Student: The binder covers a patch of strands and loops on phosphoribosylglycinamide formyltransferase, where aromatic and other nonpolar side chains lie among charged ones.

The target sequence is: MALHRLRKTCLALPEAEERTTWDAPTFRIRDKIFAMAPGREGPAVWVKAPRGSQAVLIAAAPERFFAPPYVGPKGWVGIRLNAATDWDEVAALVRRSYRLVAPRRLAALVPEEDVSSGRG

The starting minibinder, of 65 residues, is: SRDERILEEAKNLMMMILNDLKDSGRLEEMKRVEREVKRQLKAAKSVREQIAILRKAISEVEASQ

Computed backbone of the complex, before any changes:
């Protein structure tokens, strides 16, 4: 359920590909990971975040956000996924991670949350 | 189980270490480590063996930094 929604969100991004390595789906641009679904302990996604964003997200909503192992000190943030998940928020955070990881040309195709007219 | 949780955590760590090697321009090292870990995991006969394989590989890459 959540994984199918996550796949849809990640794979909508330009040239995004999914690869499953050792039972964990990863979503990659030019073979670099921008999102990972760590698997068995309830659905979550790990995404890259800009400097300082992890601390703000965790402080604001520790029930939804956490520091993942190993990459937490490097600024990645974990997002817990459940029936109450705000998928607009997840999509925004996934797009932001994509922009941090992707080559500049591809990142430029993904706006940072333009909610002006024309949005569905 | 606890061992399966530990195994999953070790796999996640190894995957992010491989991603770091690629990001830092150490592509040939990343390929070598990935190939060797895959080979050893394929031959492993238990969850405990898989954990040991991953922990050793993680420690070796960390020591090389």
């Amino acid at each position: 359920m959540a994984l199918h929604r996550l796949r849809k969100t990640c794979l909508a991004l330009p040239e995004a590909e999914e690869r499953t390595t050792w039972d964990a789906p990863t979503f990659r641009i030019r073979d670099k990971i921008f999102a990972m679904a760590p698997g068995r302990e309830g659905p979550a996604v790990w995404v890259k975040a800009p400097r300082g964003s992890q601390a703000v997200l965790i402080a604001a909503a520790p029930e939804r956000f956490f520091a993942p192992p190993y990459v937490g000190p490097k600024g990645w943030v974990g997002i817990r996924l459940n029936a109450a998940t705000d998928w607009d928020e997840v999509a925004a955070l996934v797009r932001r991670s994509y922009r941090l990881v992707a080559p500049r040309r591809l990142a430029a195709l993904v706006p940072e949350e333009d909610v002006s007219s024309g949005r569905g | 189980s606890r061992d399966e949780r530990i195994l999953e955590e070790a796999k996640n760590l190894m995957m992010m270490i491989l991603n770091d090697l690629k990001d830092s321009g150490r592509l040939e090292e990343m390929k070598r480590v990935e190939r060797e870990v895959k080979r050893q995991l394929k031959a492993a006969k238990s969850v405990r063996e898989q954990i040991a394989i991953l922990r050793k590989a993680i420690s070796e890459v960390e020591a090389s930094q």

How should I read the comparisons?

Tutor: Every structure and outcome here is a computed prediction, untested by experiment. Each design is made from the best so far, the baseline, and compared with it. Substitutions carry forward only when their design becomes the baseline.

Student: In binder helix 1, Lys22 forms a salt bridge and a backbone hydrogen bond with target Asp31, close to the like charge of target Arg28. What does K22W do?

Tutor: Predicted affinity decreases, and no reliable binding arrangement emerges. Tryptophan may be too bulky beside this charged loop.

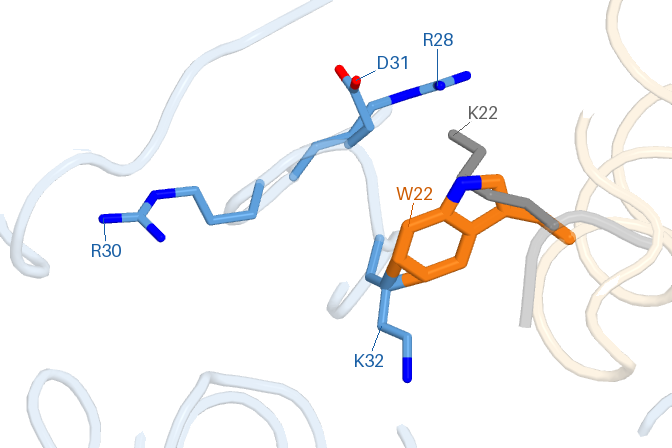
K22W near target Arg28 and Asp31, with the old side chain gray, the new one orange and target residues blue. Here and below, any dashes link polar atoms that lie close in one sampled model; the text follows the consensus of the predictions, so the two can differ.

Student: What about R5L with E62R? Binder Arg5, in helix 1, has no lasting target contact, and Glu62, in helix 3, grazes target Tyr70.

Tutor: The calculation disfavors the pair and leaves the binder's placement uncertain. The sparse original contacts don't explain why.

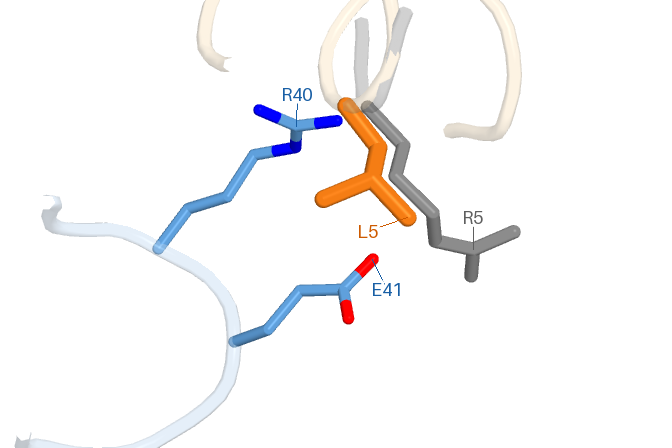
R5L, overlaid on the earlier design's pose, near target Arg40 and Glu41.

Student: In helix 1, Leu13 rests against target Pro69 and Tyr70, while binder Asp23 pairs with target Lys32. How do L13R and D23S fare?

Tutor: Predicted affinity increases, making this the baseline. Arg13 only brushes target Tyr70, and Ser23 hardly reaches target Lys32. The contacts offer no clear reason for the gain, and neither substitution can be credited alone.

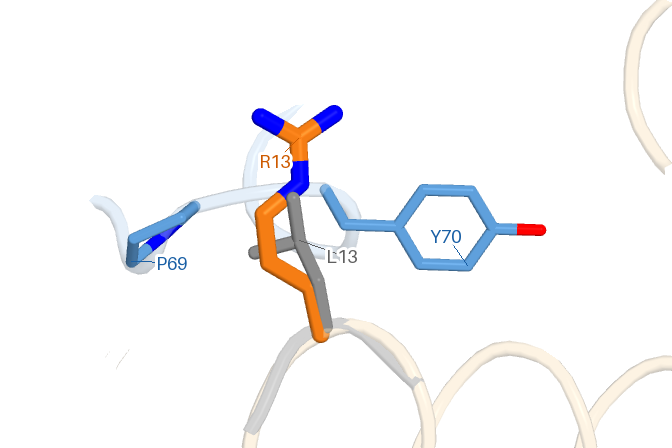
L13R beside target Pro69 and Tyr70.

Student: Met15, midway along helix 1, sits against target Thr21, Thr26, Ile33 and Met36. What happens with M15Y?

Tutor: The modelled interface deteriorates sharply. There is no trustworthy pose to inspect, but a rigid aromatic ring probably cannot fit against these strands.

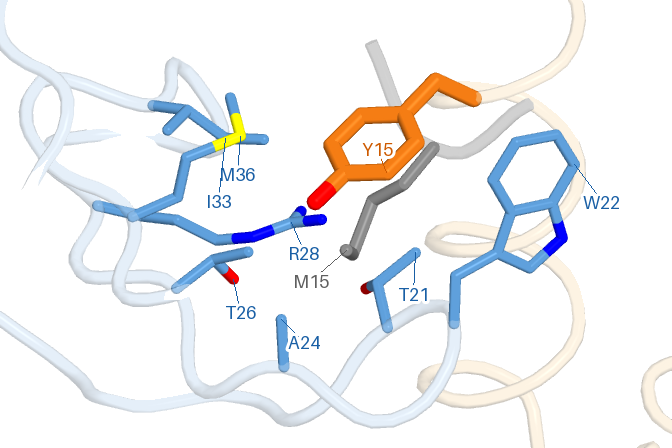
M15Y among target Thr21, Thr26, Ile33 and Met36.

Student: One turn earlier, binder Lys11 lies against target Trp22. And K11L?

Tutor: That design is predicted to bind more weakly, with its position unresolved. Lysine may suit this spot because it offers the ring a hydrocarbon stem and nearby target Asp23 a positive tip, which leucine lacks.

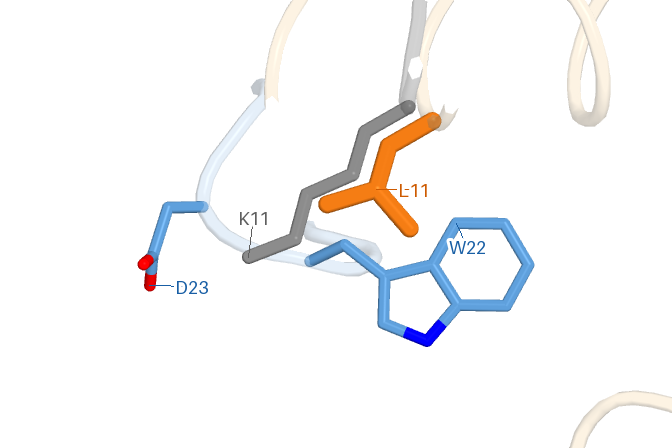
K11L beside target Trp22 and Asp23.

Student: Suppose M15D and M16Q come together. Binder Met15 faces the strands around target Met36, and Met16 touches target Tyr70, Val71 and Trp76.

Tutor: Predicted affinity decreases greatly, and no dependable complex results. Burying a charge and an amide against largely nonpolar surface would cost them favorable interactions with water, though their separate effects are unknown.

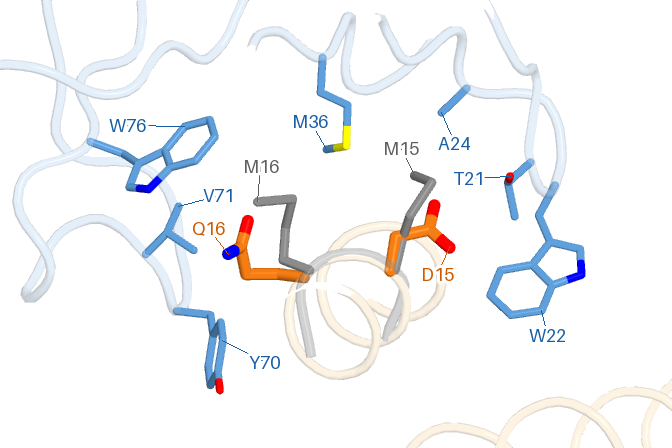
M15D and M16Q, overlaid on the earlier pose, near target Thr21, Met36, Val71 and Trp76.

Student: What of M16F with K22H, replacing that same methionine and the lysine paired with target Asp31?

Tutor: Predicted affinity is essentially unchanged, so the baseline stays. Phe16 contacts target Ile33, Met36, Trp46, Val71 and Trp76, while His22 meets target Asp31 and Lys32 without the salt bridge. Binder Glu8 gains packing against target Arg40, and binder Asn12 loses target Trp46. A ring seems to fit at position 16, although opposing effects could cancel.

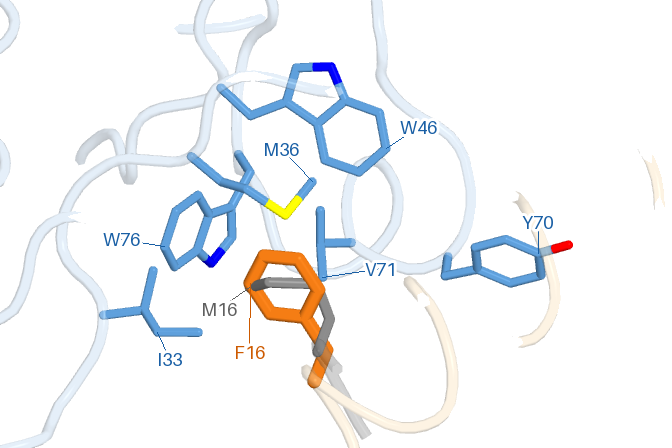
M16F among target Met36, Trp46, Val71 and Trp76.

Student: Back at binder Met15, against target Thr21, Thr26, Ile33 and Met36, what does M15I give?

Tutor: The modelled interface improves greatly, and this becomes the baseline. Ile15 keeps target Thr21 and Met36, gives up the other partners and reaches target Trp22. Its compact, branched, nonpolar shape probably fits where tyrosine is too large and aspartate too polar, with less flexibility to lose than methionine.

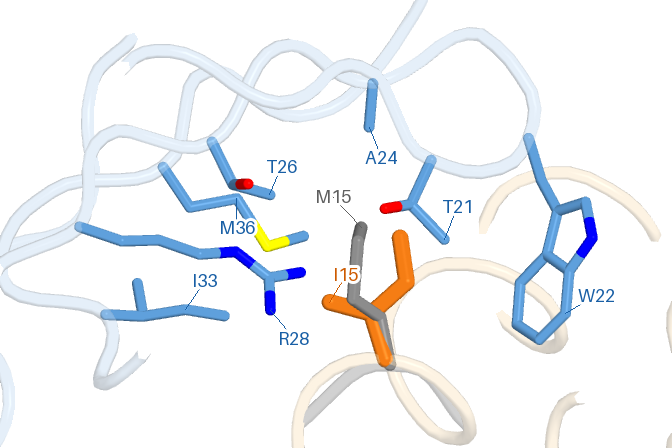
M15I beside target Thr21, Trp22 and Met36.

Student: Ile17, also in helix 1, leans on target Tyr70. Does I17L matter?

Tutor: The two designs are about level by the score, so Ile17 stays. Leu17 has no persistent target contact, and binder Met16 loses target Tyr70, but the backbone of binder Glu9 gains a hydrogen bond to that tyrosine, perhaps compensating.

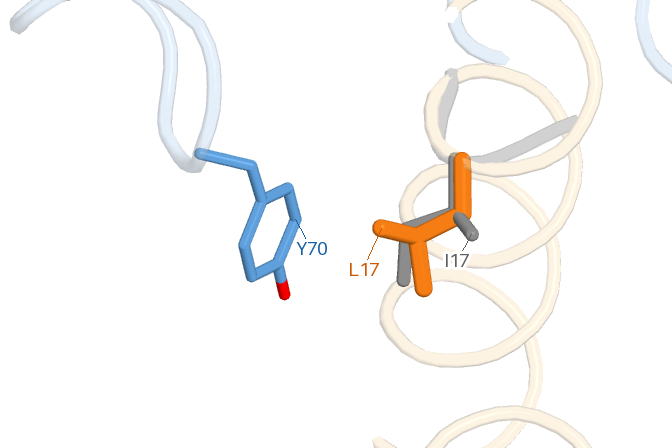
I17L next to target Tyr70.

Student: Binder Met16 now touches target Met36, Trp46, Tyr70, Val71 and Trp76, and binder Asn19 hydrogen-bonds to the backbone of target Ile33. How about M16V with N19D?

Tutor: The pair is inferior by the score. Asp19 keeps the hydrogen bond and adds a salt bridge to target Lys48, but Val16 reaches only target Val71 and Trp76, and binder Ile17 loses target Tyr70. The lost packing may outweigh the new charge pair.

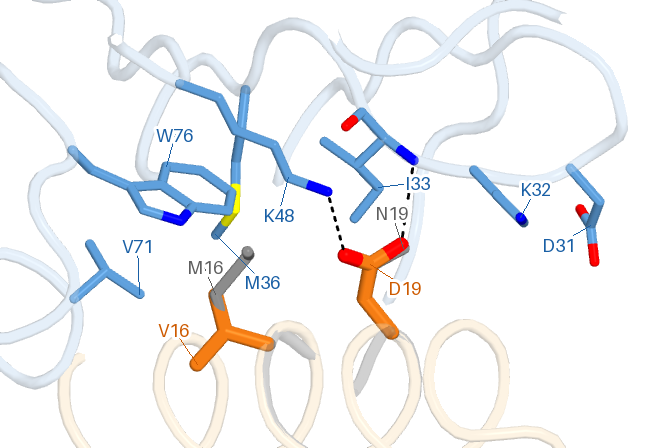
M16V and N19D with target Ile33, Lys48, Val71 and Trp76.

Student: Asp20 in helix 1 and Glu34 in helix 2 form salt bridges with target Lys74 and Arg19, respectively. What follows from D20Y plus E34F?

Tutor: The design is predicted to bind much more weakly and cannot be placed reliably. Neutral aromatic rings cannot preserve those bridges, which is a plausible cause, though either substitution might dominate.

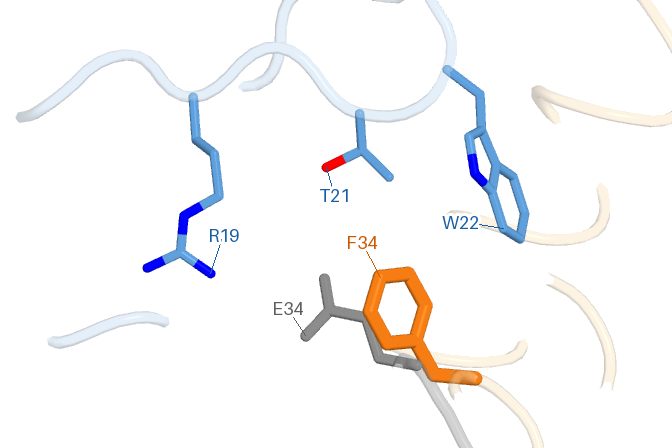
E34F near target Arg19, Thr21 and Trp22.

Student: And E8L with K11W? In helix 1, Glu8 touches target Gly39, while Lys11 lies on target Trp22 and now pairs with target Asp23.

Tutor: The calculation strongly disfavors them, and the bound geometry is unclear. As with K11L, losing the positive charge may hurt, and the added bulk or the loss of Glu8 could contribute.

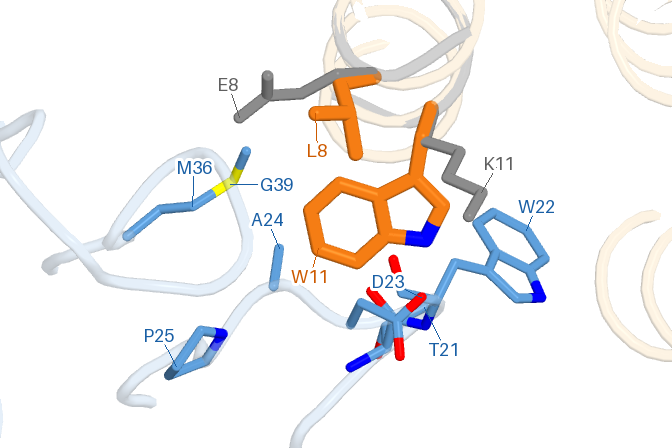
K11W and E8L, overlaid on the earlier pose, near target Trp22, Asp23 and Gly39.

Student: Binder Met16 sits in its aromatic-rich patch, and Ser23 just grazes target Lys32. What do M16I and S23D do?

Tutor: Predicted affinity decreases steeply. Ile16 retains target Met36, Trp46 and Val71 but loses Tyr70 and Trp76, and binder Asp23 does not regain its bridge to target Lys32. Binder Asn12 and Ile17 also lose target Trp46 and Tyr70, respectively. Branching near the backbone may suit position 16 poorly, as with valine, but neither design isolates that effect.

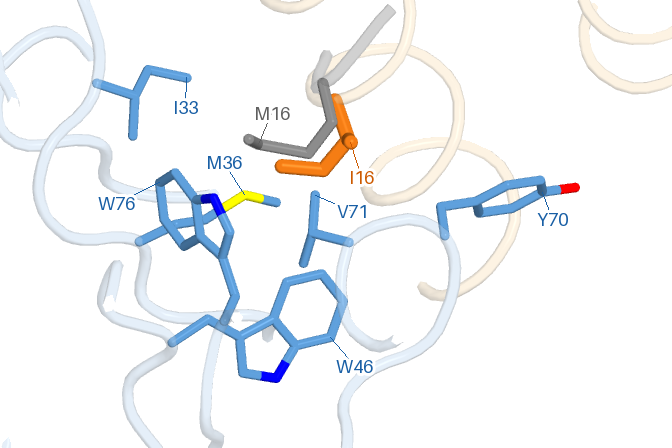
M16I among target Met36, Trp46, Tyr70, Val71 and Trp76.

Student: From those same contacts, what about M16R with S23V?

Tutor: This design is far inferior by the score and yields no convincing pose. A charge driven into the nonpolar patch is the likeliest cause, although Val23 may share responsibility.

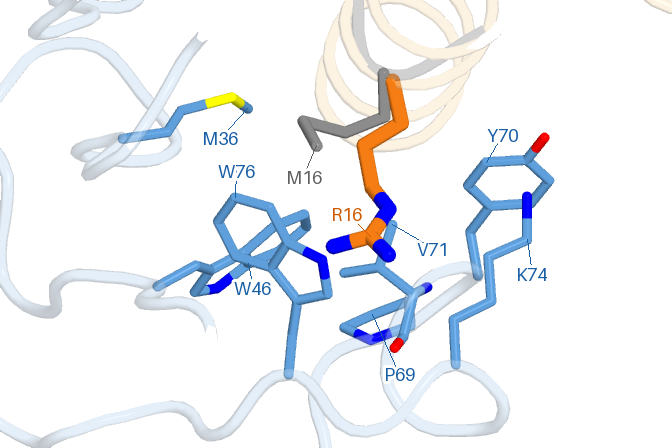
M16R, overlaid on the earlier pose, near target Met36, Trp46, Val71 and Trp76.

Student: Binder Lys22 touches target Lys32 and bridges to target Asp31, while Lys38, in helix 2, skims target Trp22. How does K22V with K38T compare?

Tutor: It is predicted to bind more tightly and becomes the baseline. Val22 still touches both partners without the bridge, and Thr38 hydrogen-bonds to target Trp22. Binder Leu27 and Leu54 gain contact with target Asp31 and Trp22, respectively, though binder Glu8 nears the like charge of target Glu41. A closer fit around the tryptophan may help, but the credit belongs to the pair.

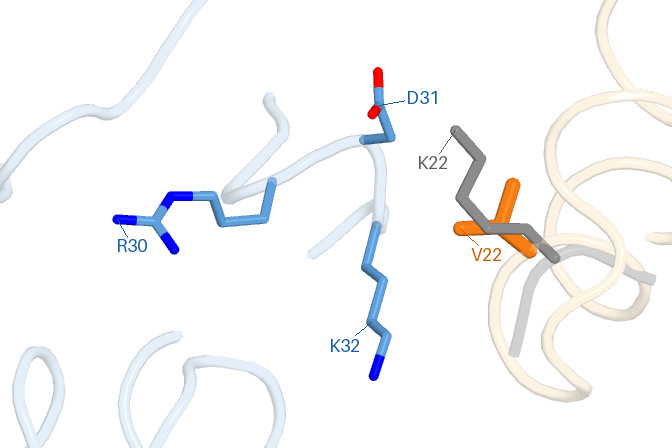
K22V beside target Arg30, Asp31 and Lys32.

Student: Leu41, in helix 2, also rests on target Trp22. What does L41W bring?

Tutor: The modelled interface deteriorates. Trp41 still contacts that tryptophan, while binder Lys11 trades its salt bridge with target Asp23 for a hydrogen bond to the backbone of target Trp22. The larger ring may disturb the arrangement around this loop.

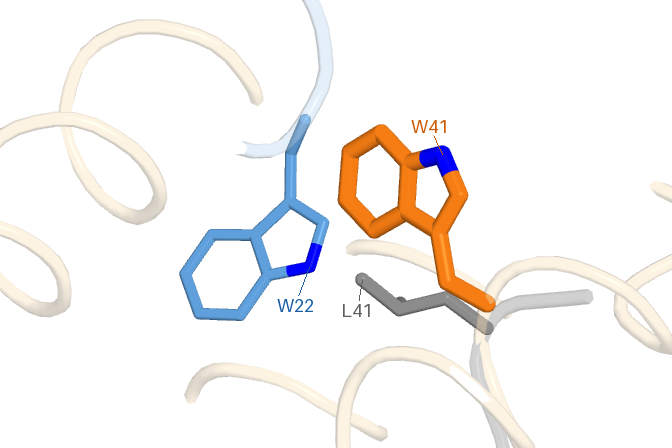
L41W against target Trp22.

Student: Binder Val22 lies against target Asp31 and Lys32. What happens with V22E?

Tutor: Predicted affinity decreases. Glu22 keeps only target Lys32, and binder Glu8 no longer touches target Gly39 or sits close to Glu41. Repulsion from target Asp31 is a reasonable explanation.

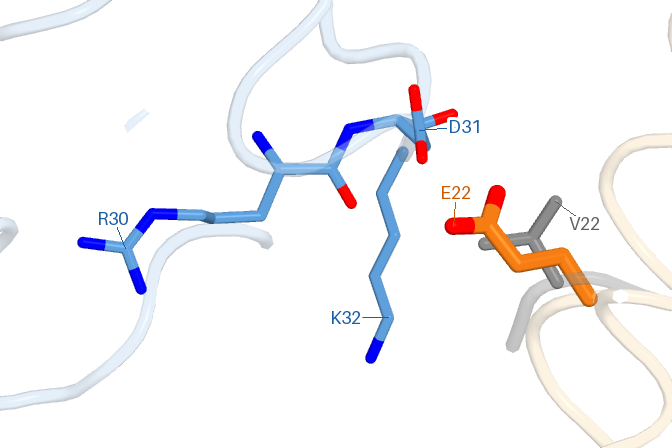
V22E beside target Arg30, Asp31 and Lys32.

Student: Which design ranks highest overall?

Tutor: The one carrying L13R, M15I, K22V, D23S and K38T, which is far superior to the start by the score and has a confidently predicted interface.

Its sequence is: SRDERILEEAKNRMIMILNDLVSSGRLEEMKRVEREVTRQLKAAKSVREQIAILRKAISEVEASQ

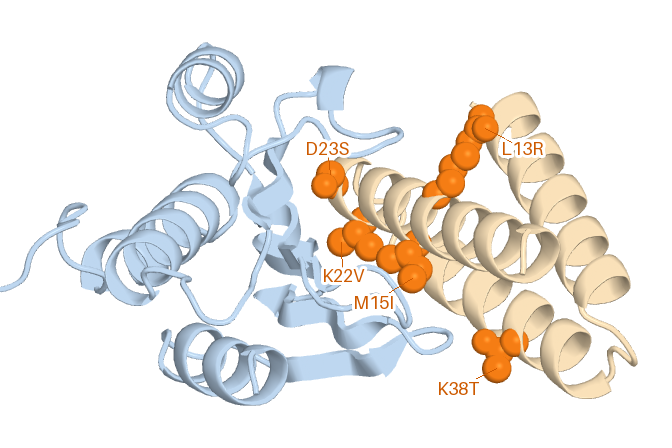
The whole final complex, with the target pale blue, the binder pale orange and side chains that differ from the start as orange spheres.

Student: So what does this target want from a binder?

Tutor: The predictions favor a nonpolar center on helix 1. Isoleucine at position 15 has the clearest support. Position 16 appears to need the reach of methionine or phenylalanine toward target Val71 and Trp76, though that evidence comes from paired substitutions. Target Trp22 is surrounded by binder Met14, Ile15, Leu18, Val37, Leu41 and Leu54, with a hydrogen bond from Thr38.

Around that center, they favor keeping binder Lys11, Asp20 and Glu34 opposite target Asp23, Lys74 and Arg19, and binder Asn19 against the backbone of target Ile33. Valine is a good fit at binder position 22. They argue against large rings at 15, 22 and 41, polar or charged side chains at 15 and 16, branching near the backbone at 16, and a negative charge at 22.